# Side-chain substitutions in a minibinder against lumazine synthase

The target was 6,7-dimethyl-8-ribityllumazine synthase from Flavobacteriales: MATNYKSKIDLDLLRDAANKKFAIVYSEWNDDIVNRLVNGAIKFFSMIGLKKEEIALCSVPGSFELVYGCKKLCDENKYDAIIAIGSIIRGETKHFDFICNSVFNGLKDLNVQGICPVVACVLTDENIKQSLERSGGKFGNKGFDCAAAAAKMTLI

The starting design was a 71-residue minibinder: SEELTEEERELLADYREIFEEIKEIAAAGEYDQAIFDLYRLNFMLEDIDSEEAQELKDRIAALIEESEAAR

This is the structural model for those sequences.
């Protein structure tokens, strides 16, 4: 068994985030995977009492464009947290490592600016099977977990 | 009813074990953790389209209701 990082769940605290404003910026690339992740995030927000219509949704062409999309929404100053959702699979781009590093460093830079939390929900996988396993398969749904992280970030 | 592949049967057995672990979390009074874990387990089941998976989903829904009432 891999080493577990555990975070105690406080559902009352997470449900206090229902009065916060959330946005999802998602990639149009690998849309089957990304849509599964978006749905997982929406399900989490529904669990804490937000309606789907209260979540801002903004699409961008691919995972590299997530950085610009999140920056644009940060600059609007009307969201308490943003979730960047994407899927990058080796073999779909000849520059897999470069794209992955660029996306995550870009999202990190947004968080250092400190306008609002940007939660990275970008899968980086060797193949589609691994991506399916983390977007509603045997490893759960990363979108659900990332939405929970976004809610926690609005409360710190 | 749809027939399970061997892989799906193995996954469903794993998911039933996870459900039993969550039941113990709920029995220990950790209702918030149990509810969160039940939602996650429900997503793990979305790729299995069978009567057996639906039966587990129904048990998950019942335990969520029970845990919400108890918290």
């Amino acid at each position: 068994m891999a080493t577990n990082y555990k975070s105690k769940i406080d559902l009352d605290l997470l449900r206090d985030a229902a009065n916060k404003k959330f946005a999802i910026v998602y990639s149009e690339w690998n849309d089957d995977i990304v849509n599964r992740l978006v749905n997982g995030a929406i399900k989490f927000f529904s669990m804490i009492g937000l309606k789907k219509e209260e979540i801002a949704l903004c699409s961008v062409p691919g995972s590299f464009e997530l950085v610009y999309g999140c920056k644009k929404l940060c600059d609007e100053n009307k969201y308490d947290a943003i979730i960047a959702i994407g899927s990058i699979i080796r073999g779909e781009t000849k520059h897999f490592d470069f794209i992955c590093n660029s996306v995550f460093n870009g999202l990190k830079d947004l968080n250092v600016q400190g306008i609002c939390p940007v939660v990275a929900c970008v899968l980086t996988d060797e193949n589609i099977k691994q991506s399916l396993e983390r977007s509603g398969g045997k490893f759960g749904n990363k979108g659900f977990d990332c939405a929970a992280a976004a809610a926690k970030m609005t409360l710190i | 009813s749809e027939e399970l592949t061997e892989e799906e049967r193995e996954l469903l057995a794993d998911y039933r074990e996870i459900f039993e672990e969550i039941k113990e979390i709920a029995a220990a009074g950790e209702y918030d953790q149990a509810i969160f874990d039940l939602y996650r387990l429900n997503f793990m089941l979305e790729d299995i389209d069978s009567e057996e998976a639906q039966e587990l989903k129904d048990r998950i829904a019942a335990l969520i209701e029970e845990s919400e009432a108890a918290r």

The site on the target combined helices and loops. Target residues I9, L11, L14, F44, M47, F144 and A148 formed a hydrophobic patch, next to a glycine-rich surface comprising G40, G136, G137 and G140. Around them lay the charged side chains of D10, D12, R15, R36, K43 and D145.

The starting binder met this site mainly through helix 2, with F36 on the hydrophobic patch and R40 paired with target D145. Each mutant was compared with the parent sequence, meaning the best design up to that point. All structures and effects described here came from computational prediction and may not match real binding.

## D32E, F36K and M44V

For D32E, F36K and M44V together, predicted binding to the target was far lower. In the parent, binder D32 hydrogen-bonded to the backbone of target L11, F36 nestled among target I9, F44, F144 and A148, and M44 lay against target G140. The mutant could not be placed reliably on the target. A charged lysine in the hydrophobic patch was a likely cause, although the three effects could not be separated.

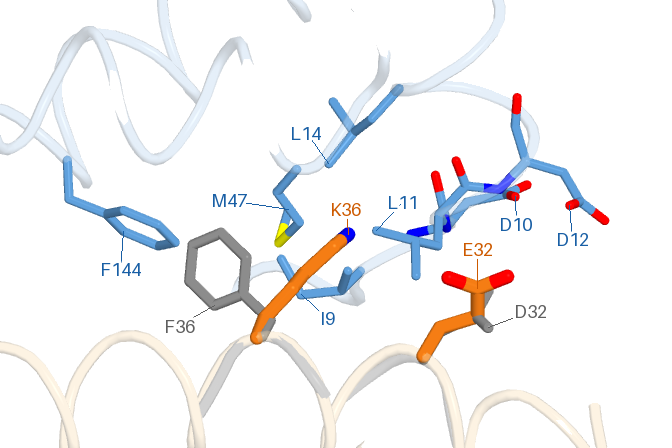
F36K and D32E overlaid on the parent's pose near target I9, L11 and F144, with old side chains gray, new ones orange and target residues blue. Here and below, any dashes link polar atoms that lie close in one sampled model; the description keeps to bonds found in a majority of the models.

## F43Q

The F43Q mutant was judged an equivalent binder in the prediction and was not kept. On helix 2, the phenylalanine had touched target G40, K43, N141 and F144. Glutamine lost F144 but held the others and added a hydrogen bond to N141, suggesting that an aromatic ring was dispensable here.

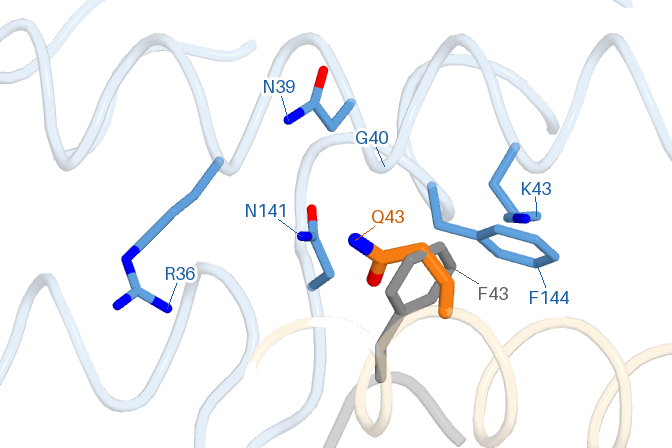
F43Q beside target G40, K43, N141 and F144.

## F36Y and M44N

The predicted consequence of F36Y with M44N was stronger binding. Tyrosine preserved the hydrophobic contacts of the original ring, while its hydroxyl reached target D145. Binder N44 stayed against target G140 and also met G136, and binder F43 exchanged target F144 for N39. Either substitution could have supplied the gain, and both entered the parent sequence.

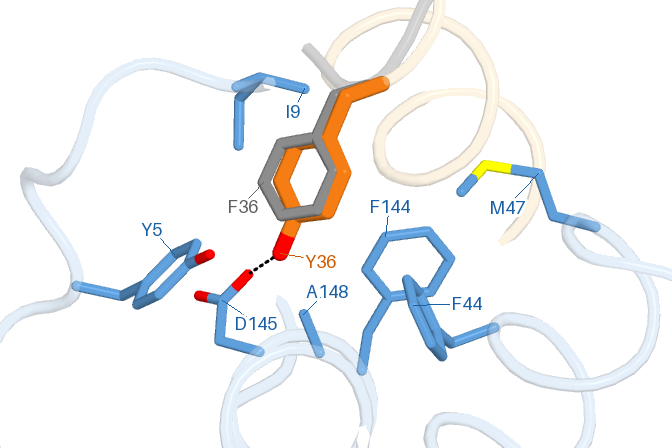
F36Y among target I9, F44, F144, D145 and A148.

## Y36K

The Y36K mutant looked like a far worse binder than the parent sequence in the model. With the ring no longer available to target I9, F44, F144 and A148, no dependable arrangement of the complex emerged. Lysine at this position was therefore disruptive by itself, probably because burying its charge cost more than any pairing with target D145 could repay.

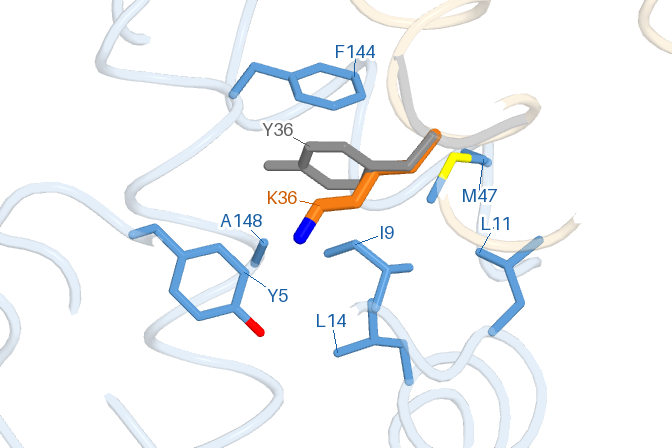
Y36K overlaid on the parent's pose near target I9, M47, F144 and A148.

## D32N and Q33I

Predicted binding under D32N and Q33I was severely impaired. Both original residues had rested on target I9. Binder N32 gave up the backbone hydrogen bond to target L11 and bonded to D10 and D12, while I33 met target K6. Helix 1 picked up target Y5 and K6, and binder Y15 and Y36 lost their hydrogen bonds to target G136 and D145. Such scattered changes suggested that the partners had shifted against each other.

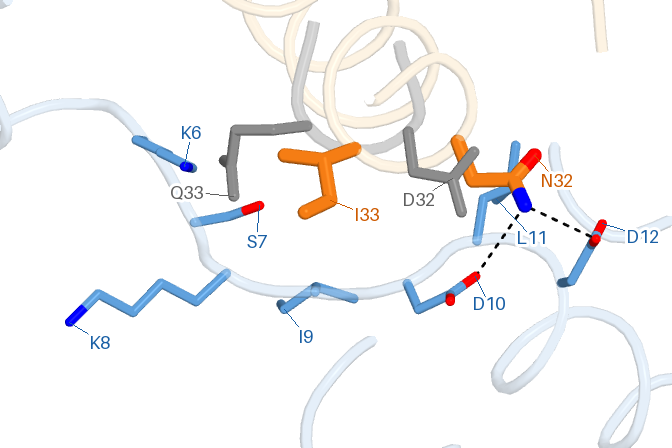
D32N and Q33I along the target segment from K6 to D12.

## Y36I and Y39A

For Y36I with Y39A, computed binding was much lower. Binder I36 touched target L11 and M47 but left I9, F44, F144 and A148, and it had no hydroxyl to offer D145. Binder A39 still met target M47 and F144, though with only a methyl group. Removing both rings probably left the hydrophobic patch poorly covered.

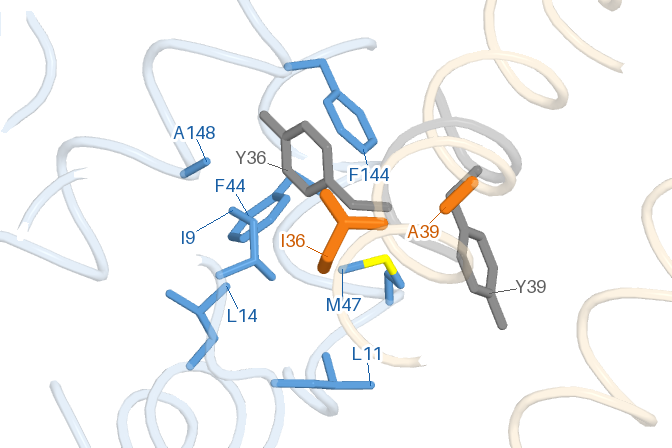
Y36I and Y39A facing target L11, F44, M47 and F144.

## E30W and E46M

The predicted verdict on E30W with E46M was an impaired binder. In a binder loop, E30 had only grazed target K8, and tryptophan settled against target K6 instead. On helix 2, E46 had formed a salt bridge with target K43, whereas methionine found no lasting partner. Loss of this charge pair was a plausible explanation.

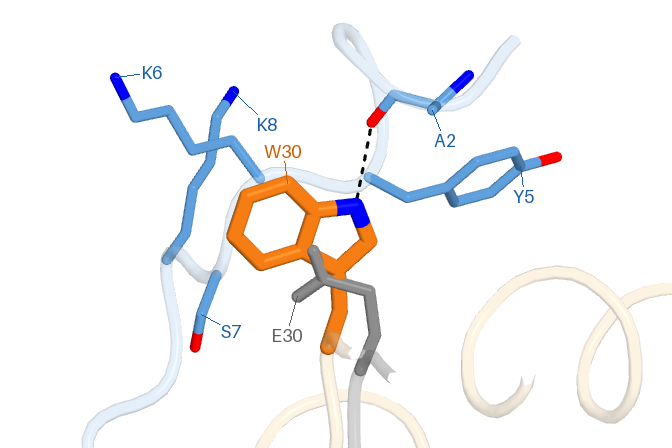
E30W near target Y5, K6 and K8.

## F43V

The expected consequence of F43V was strengthened binding. Valine kept the contacts with target G40, K43 and N141 and relinquished N39, while neighboring binder N44 gained a hydrogen bond to the backbone of target G137. Since the longer glutamine had been neutral in an earlier parent, compactness may have helped the helix settle over target G40. V43 was carried forward.

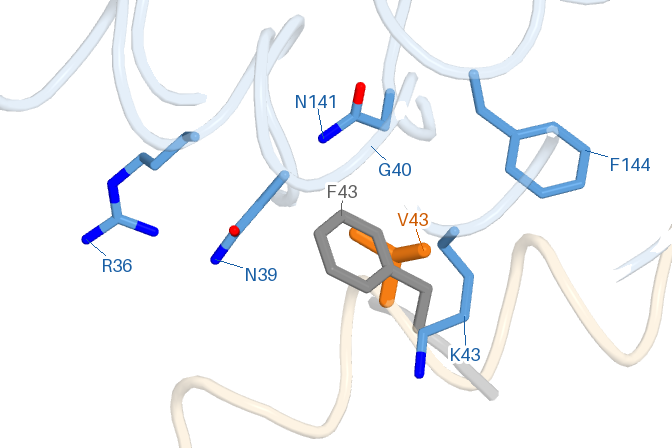
F43V beside target N39, G40, K43 and N141.

## L4M and R40Y

In the model, the mutant with L4M and R40Y looked neither better nor worse than the parent sequence, which was retained. Binder position 4, in a loop, made no consistent contact in either form. Y40 replaced the salt bridge to target D145 with hydrogen bonds to D145 and the N141 backbone, and added packing against G140. These gains may have been offset, because binder Y15 lost its bond to target G136 and binder Y36 lost its contacts with target D145 and A148.

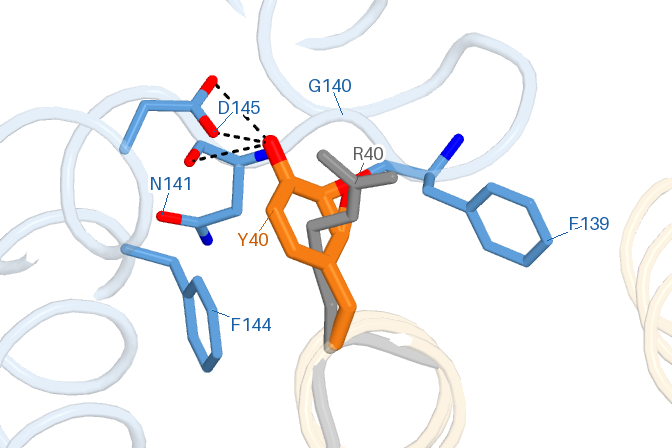
R40Y beside target G140, N141, F144 and D145.

## Y36F, Y39W and V43Y

Modelled binding under Y36F, Y39W and V43Y was impaired. Binder F36 stayed in the patch without the bond to target D145, and W39 left target F144 to reach L11, R15 and I48 while keeping M47. Y43 bonded to the backbone of target G40 but lost N141, and binder N44 lost target G136 and G137. Renewed bulk at position 43 may have undone the benefit of valine, though its effect was not isolated.

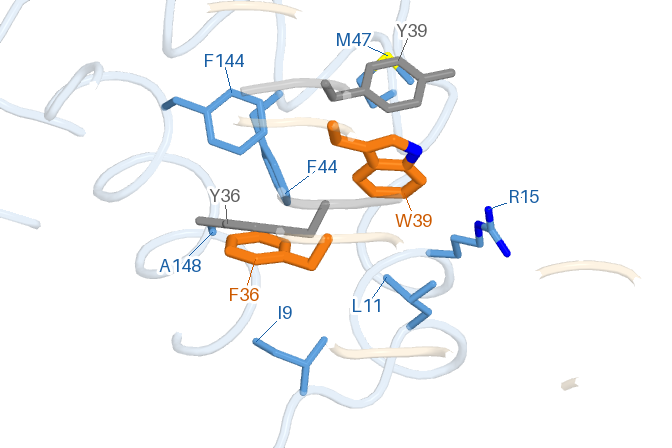
Y36F and Y39W among target L11, R15, F44, M47 and F144.

## D32K and E46S

For D32K with E46S, predicted binding was far lower. Binder D32 had sat close to the like charge of target D10, and lysine replaced that apparent repulsion with a salt bridge to target D12. However, it lost target I9 and the hydrogen bond to the L11 backbone. Binder S46 also forfeited the salt bridge to target K43 and merely brushed N39. The new charge pair apparently could not make up for these losses.

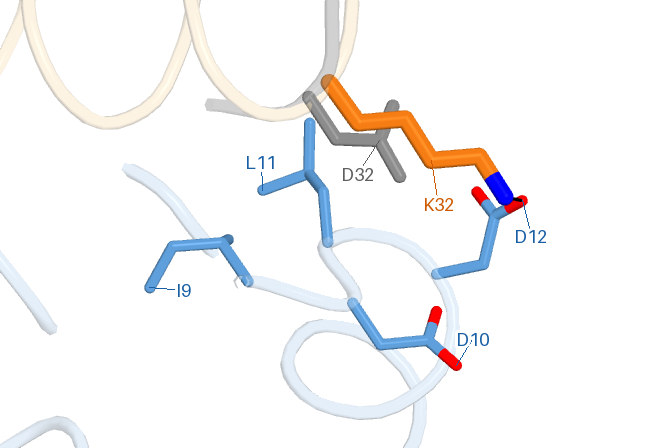
D32K beside target I9, D10, L11 and D12.

## D32R and Y39F

The mutant with D32R and Y39F was predicted to be a greatly impaired binder. Like lysine, R32 paired with target D12 at the expense of I9 and the L11 backbone bond. Binder F39 kept the tyrosine's contacts with target M47 and F144, so suspicion fell mainly on position 32. Aspartate can accept a hydrogen bond from a backbone amide, which an arginine side chain cannot do.

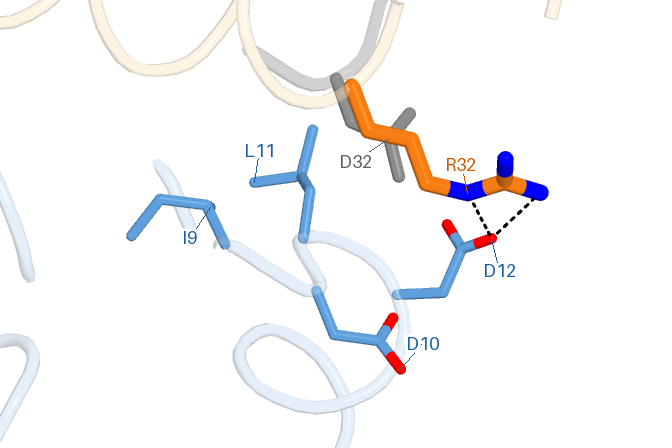
D32R beside target I9, D10, L11 and D12.

## Y36W and R40M

The computed consequence of Y36W with R40M was greatly weakened binding. Both parent residues had engaged target F144 and D145, but the mutant's placement was too uncertain to assign contacts. Tryptophan may have been too large for the space that accepted phenylalanine and tyrosine, and methionine could not maintain the salt bridge.

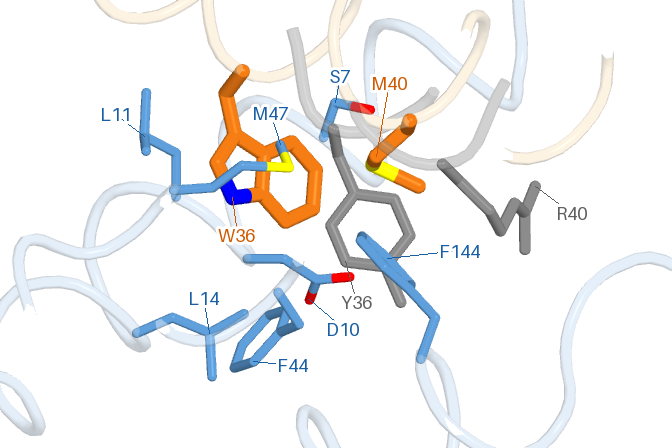
Y36W and R40M with target L11, L14, F44, M47 and F144.

## R40V and E68M

The mutant with R40V and E68M looked about equal to the parent sequence in predicted binding and was not adopted. Binder V40 lay against target G140 and F144 without pairing with D145. On helix 3, M68 only skimmed target R15, the glutamate's former partner, and elsewhere binder V43 lost target N141. Neither salt bridge appeared essential, which also pointed toward tryptophan as the main problem in the preceding mutant.

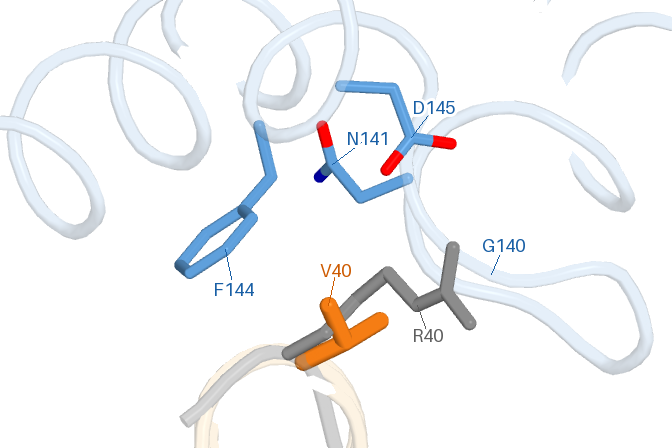
R40V beside target G140, F144 and D145.

## D32N, D47F and R71F

Expected binding under D32N, D47F and R71F was sharply impaired. Binder N32 still touched target L11 but lost its backbone bond and the contact with I9. The loop residues D47 and R71 had formed salt bridges with target R36 and D12, respectively, and the phenylalanines lay against those same partners without balancing their charges. Any of these losses could have contributed.

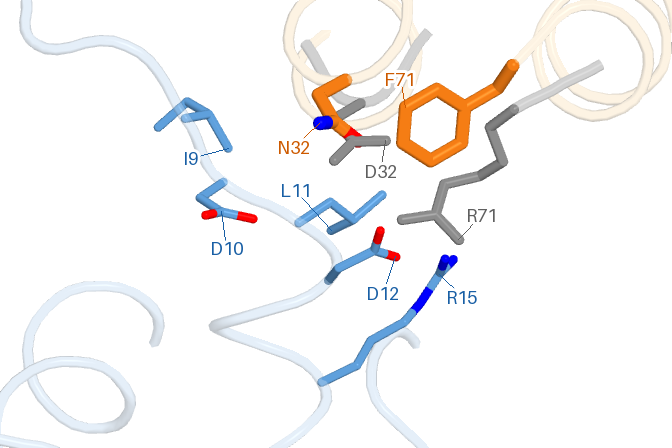
D32N and R71F near target I9, L11, D12 and R15.

## Y15F, R40Y and N42D

For Y15F, R40Y and N42D together, predicted binding was higher. Binder N42 on helix 2 had lacked a regular partner, whereas D42 joined E46 in pairing with target K43. Y40 again bonded to target D145 and the N141 backbone, while F15 on helix 1 gave up the bond to target G136. Binder L11 and D47 gained packing against target K138 and R36, respectively, although Y36 lost target D145 and A148, and V43 lost target N141.

Because R40Y had been neutral alongside L4M, the new salt bridge was an attractive explanation, but it was never tested alone. All three substitutions entered the parent sequence.

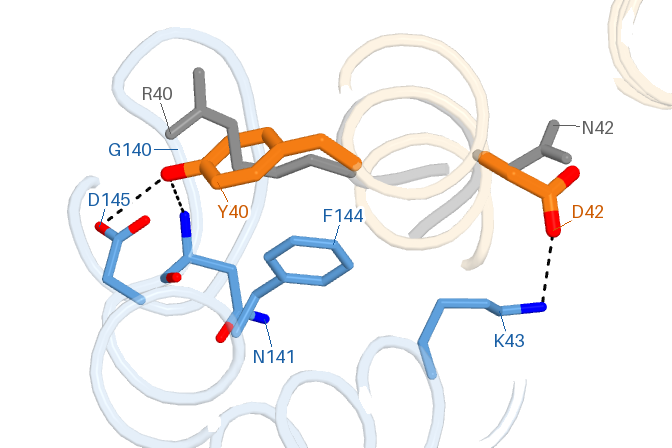
R40Y and N42D with target K43, N141, F144 and D145.

## E30D and Y36N

The computed verdict on E30D with Y36N was a far poorer binder, for which no trustworthy complex was obtained. Binder E30 had scarcely reached target K8, whereas Y36 had spanned target I9, L14, F44, M47 and F144. The likelier cause was thus the small, polar asparagine, which could not replace the ring's nonpolar surface.

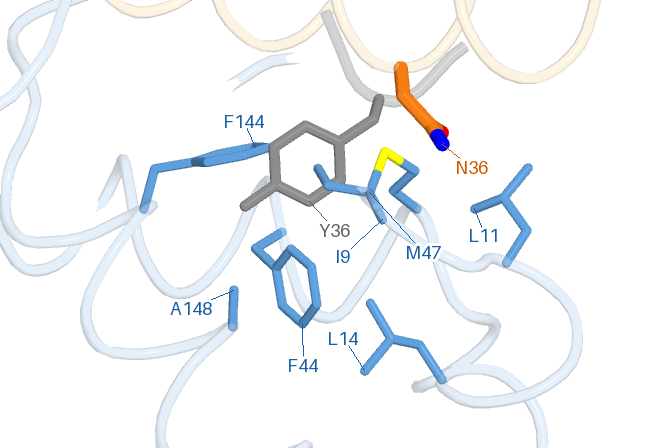
Y36N overlaid on the parent's pose among target I9, L14, F44, M47 and F144.

## Y39L and D47Q

The predicted consequence of Y39L with D47Q was much weaker binding. Binder L39 retained target M47 and F144 but no longer reached K43. Q47 abandoned the salt bridge to target R36 for a hydrogen bond to the G136 backbone. Both mutants that removed D47 had now fared very poorly, suggesting that its charge mattered, although each carried other substitutions.

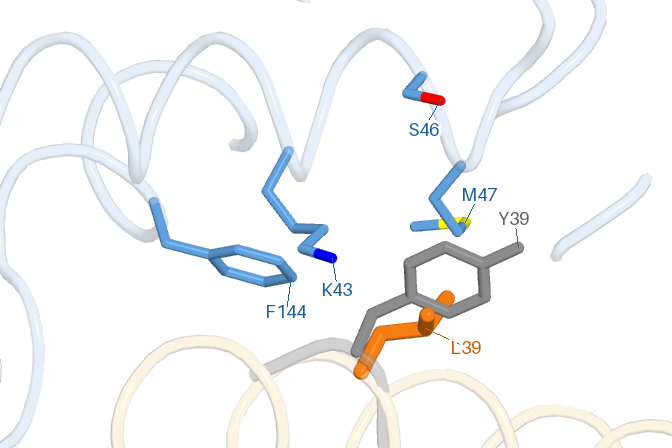
Y39L beside target K43, M47 and F144.

## F15H, E30D and N44L

The mutant with F15H, E30D and N44L looked like neither a better nor a worse binder in the model, so the parent sequence stood. Binder H15 and D30 lost only glancing contacts with target G137 and K8. L44 met target G136 and G140 just as asparagine had, and binder D47 lost its packing against target R36. The three substituted positions seemed fairly tolerant.

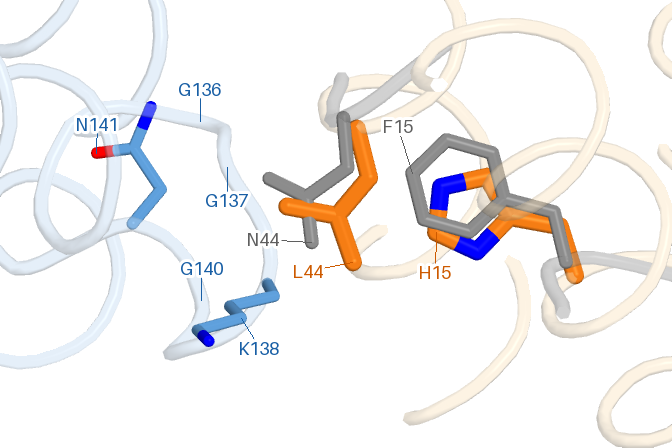
N44L and F15H near target G136, G137 and G140.

## The resulting design and the preferences of the site

The best design carried Y15F, F36Y, R40Y, N42D, F43V and M44N: SEELTEEERELLADFREIFEEIKEIAAAGEYDQAIYDLYYLDVNLEDIDSEEAQELKDRIAALIEESEAAR

It was predicted to bind far better than the starting design, and its interface was modelled with confidence.

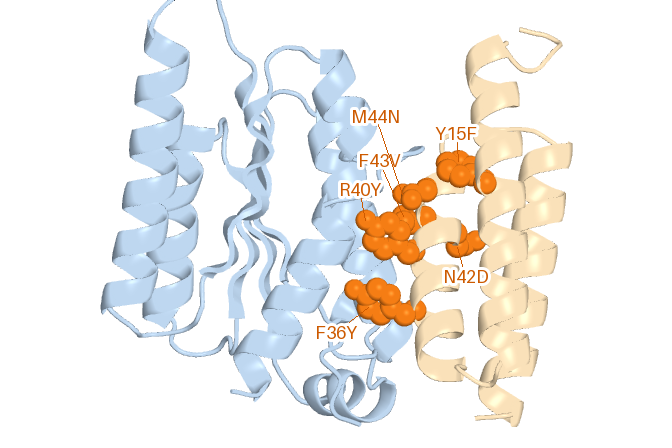
The final complex, with the target pale blue, the binder pale orange and side chains that differ from the start shown as orange spheres.

The predictions favored an interface carried by helix 2, with tyrosine or phenylalanine at binder position 36 against target I9, F44 and F144. The ring seemed more important than its hydrogen bond to target D145, which the best design lacked. Lysine there was highly damaging by itself, and isoleucine, asparagine and tryptophan appeared only in much poorer mutants. Aspartate was favored at binder position 32, where it bonded to the backbone of target L11 despite the nearby D10, and tyrosine at position 39, over target M47 and F144. Every replacement of either fared worse, though always in combination with other substitutions.

At binder position 43, facing target G40, the predictions preferred a compact valine to a ring. They also favored designs with acidic residues at positions 42 and 46 for target K43, and at position 47 for target R36. Binder positions 15, 40, 44 and 68 allowed more variety. On this evidence, the changes to avoid were placing a charge in the hydrophobic patch, trading the backbone bond of D32 for a salt bridge, and removing the acids that faced target K43 and R36.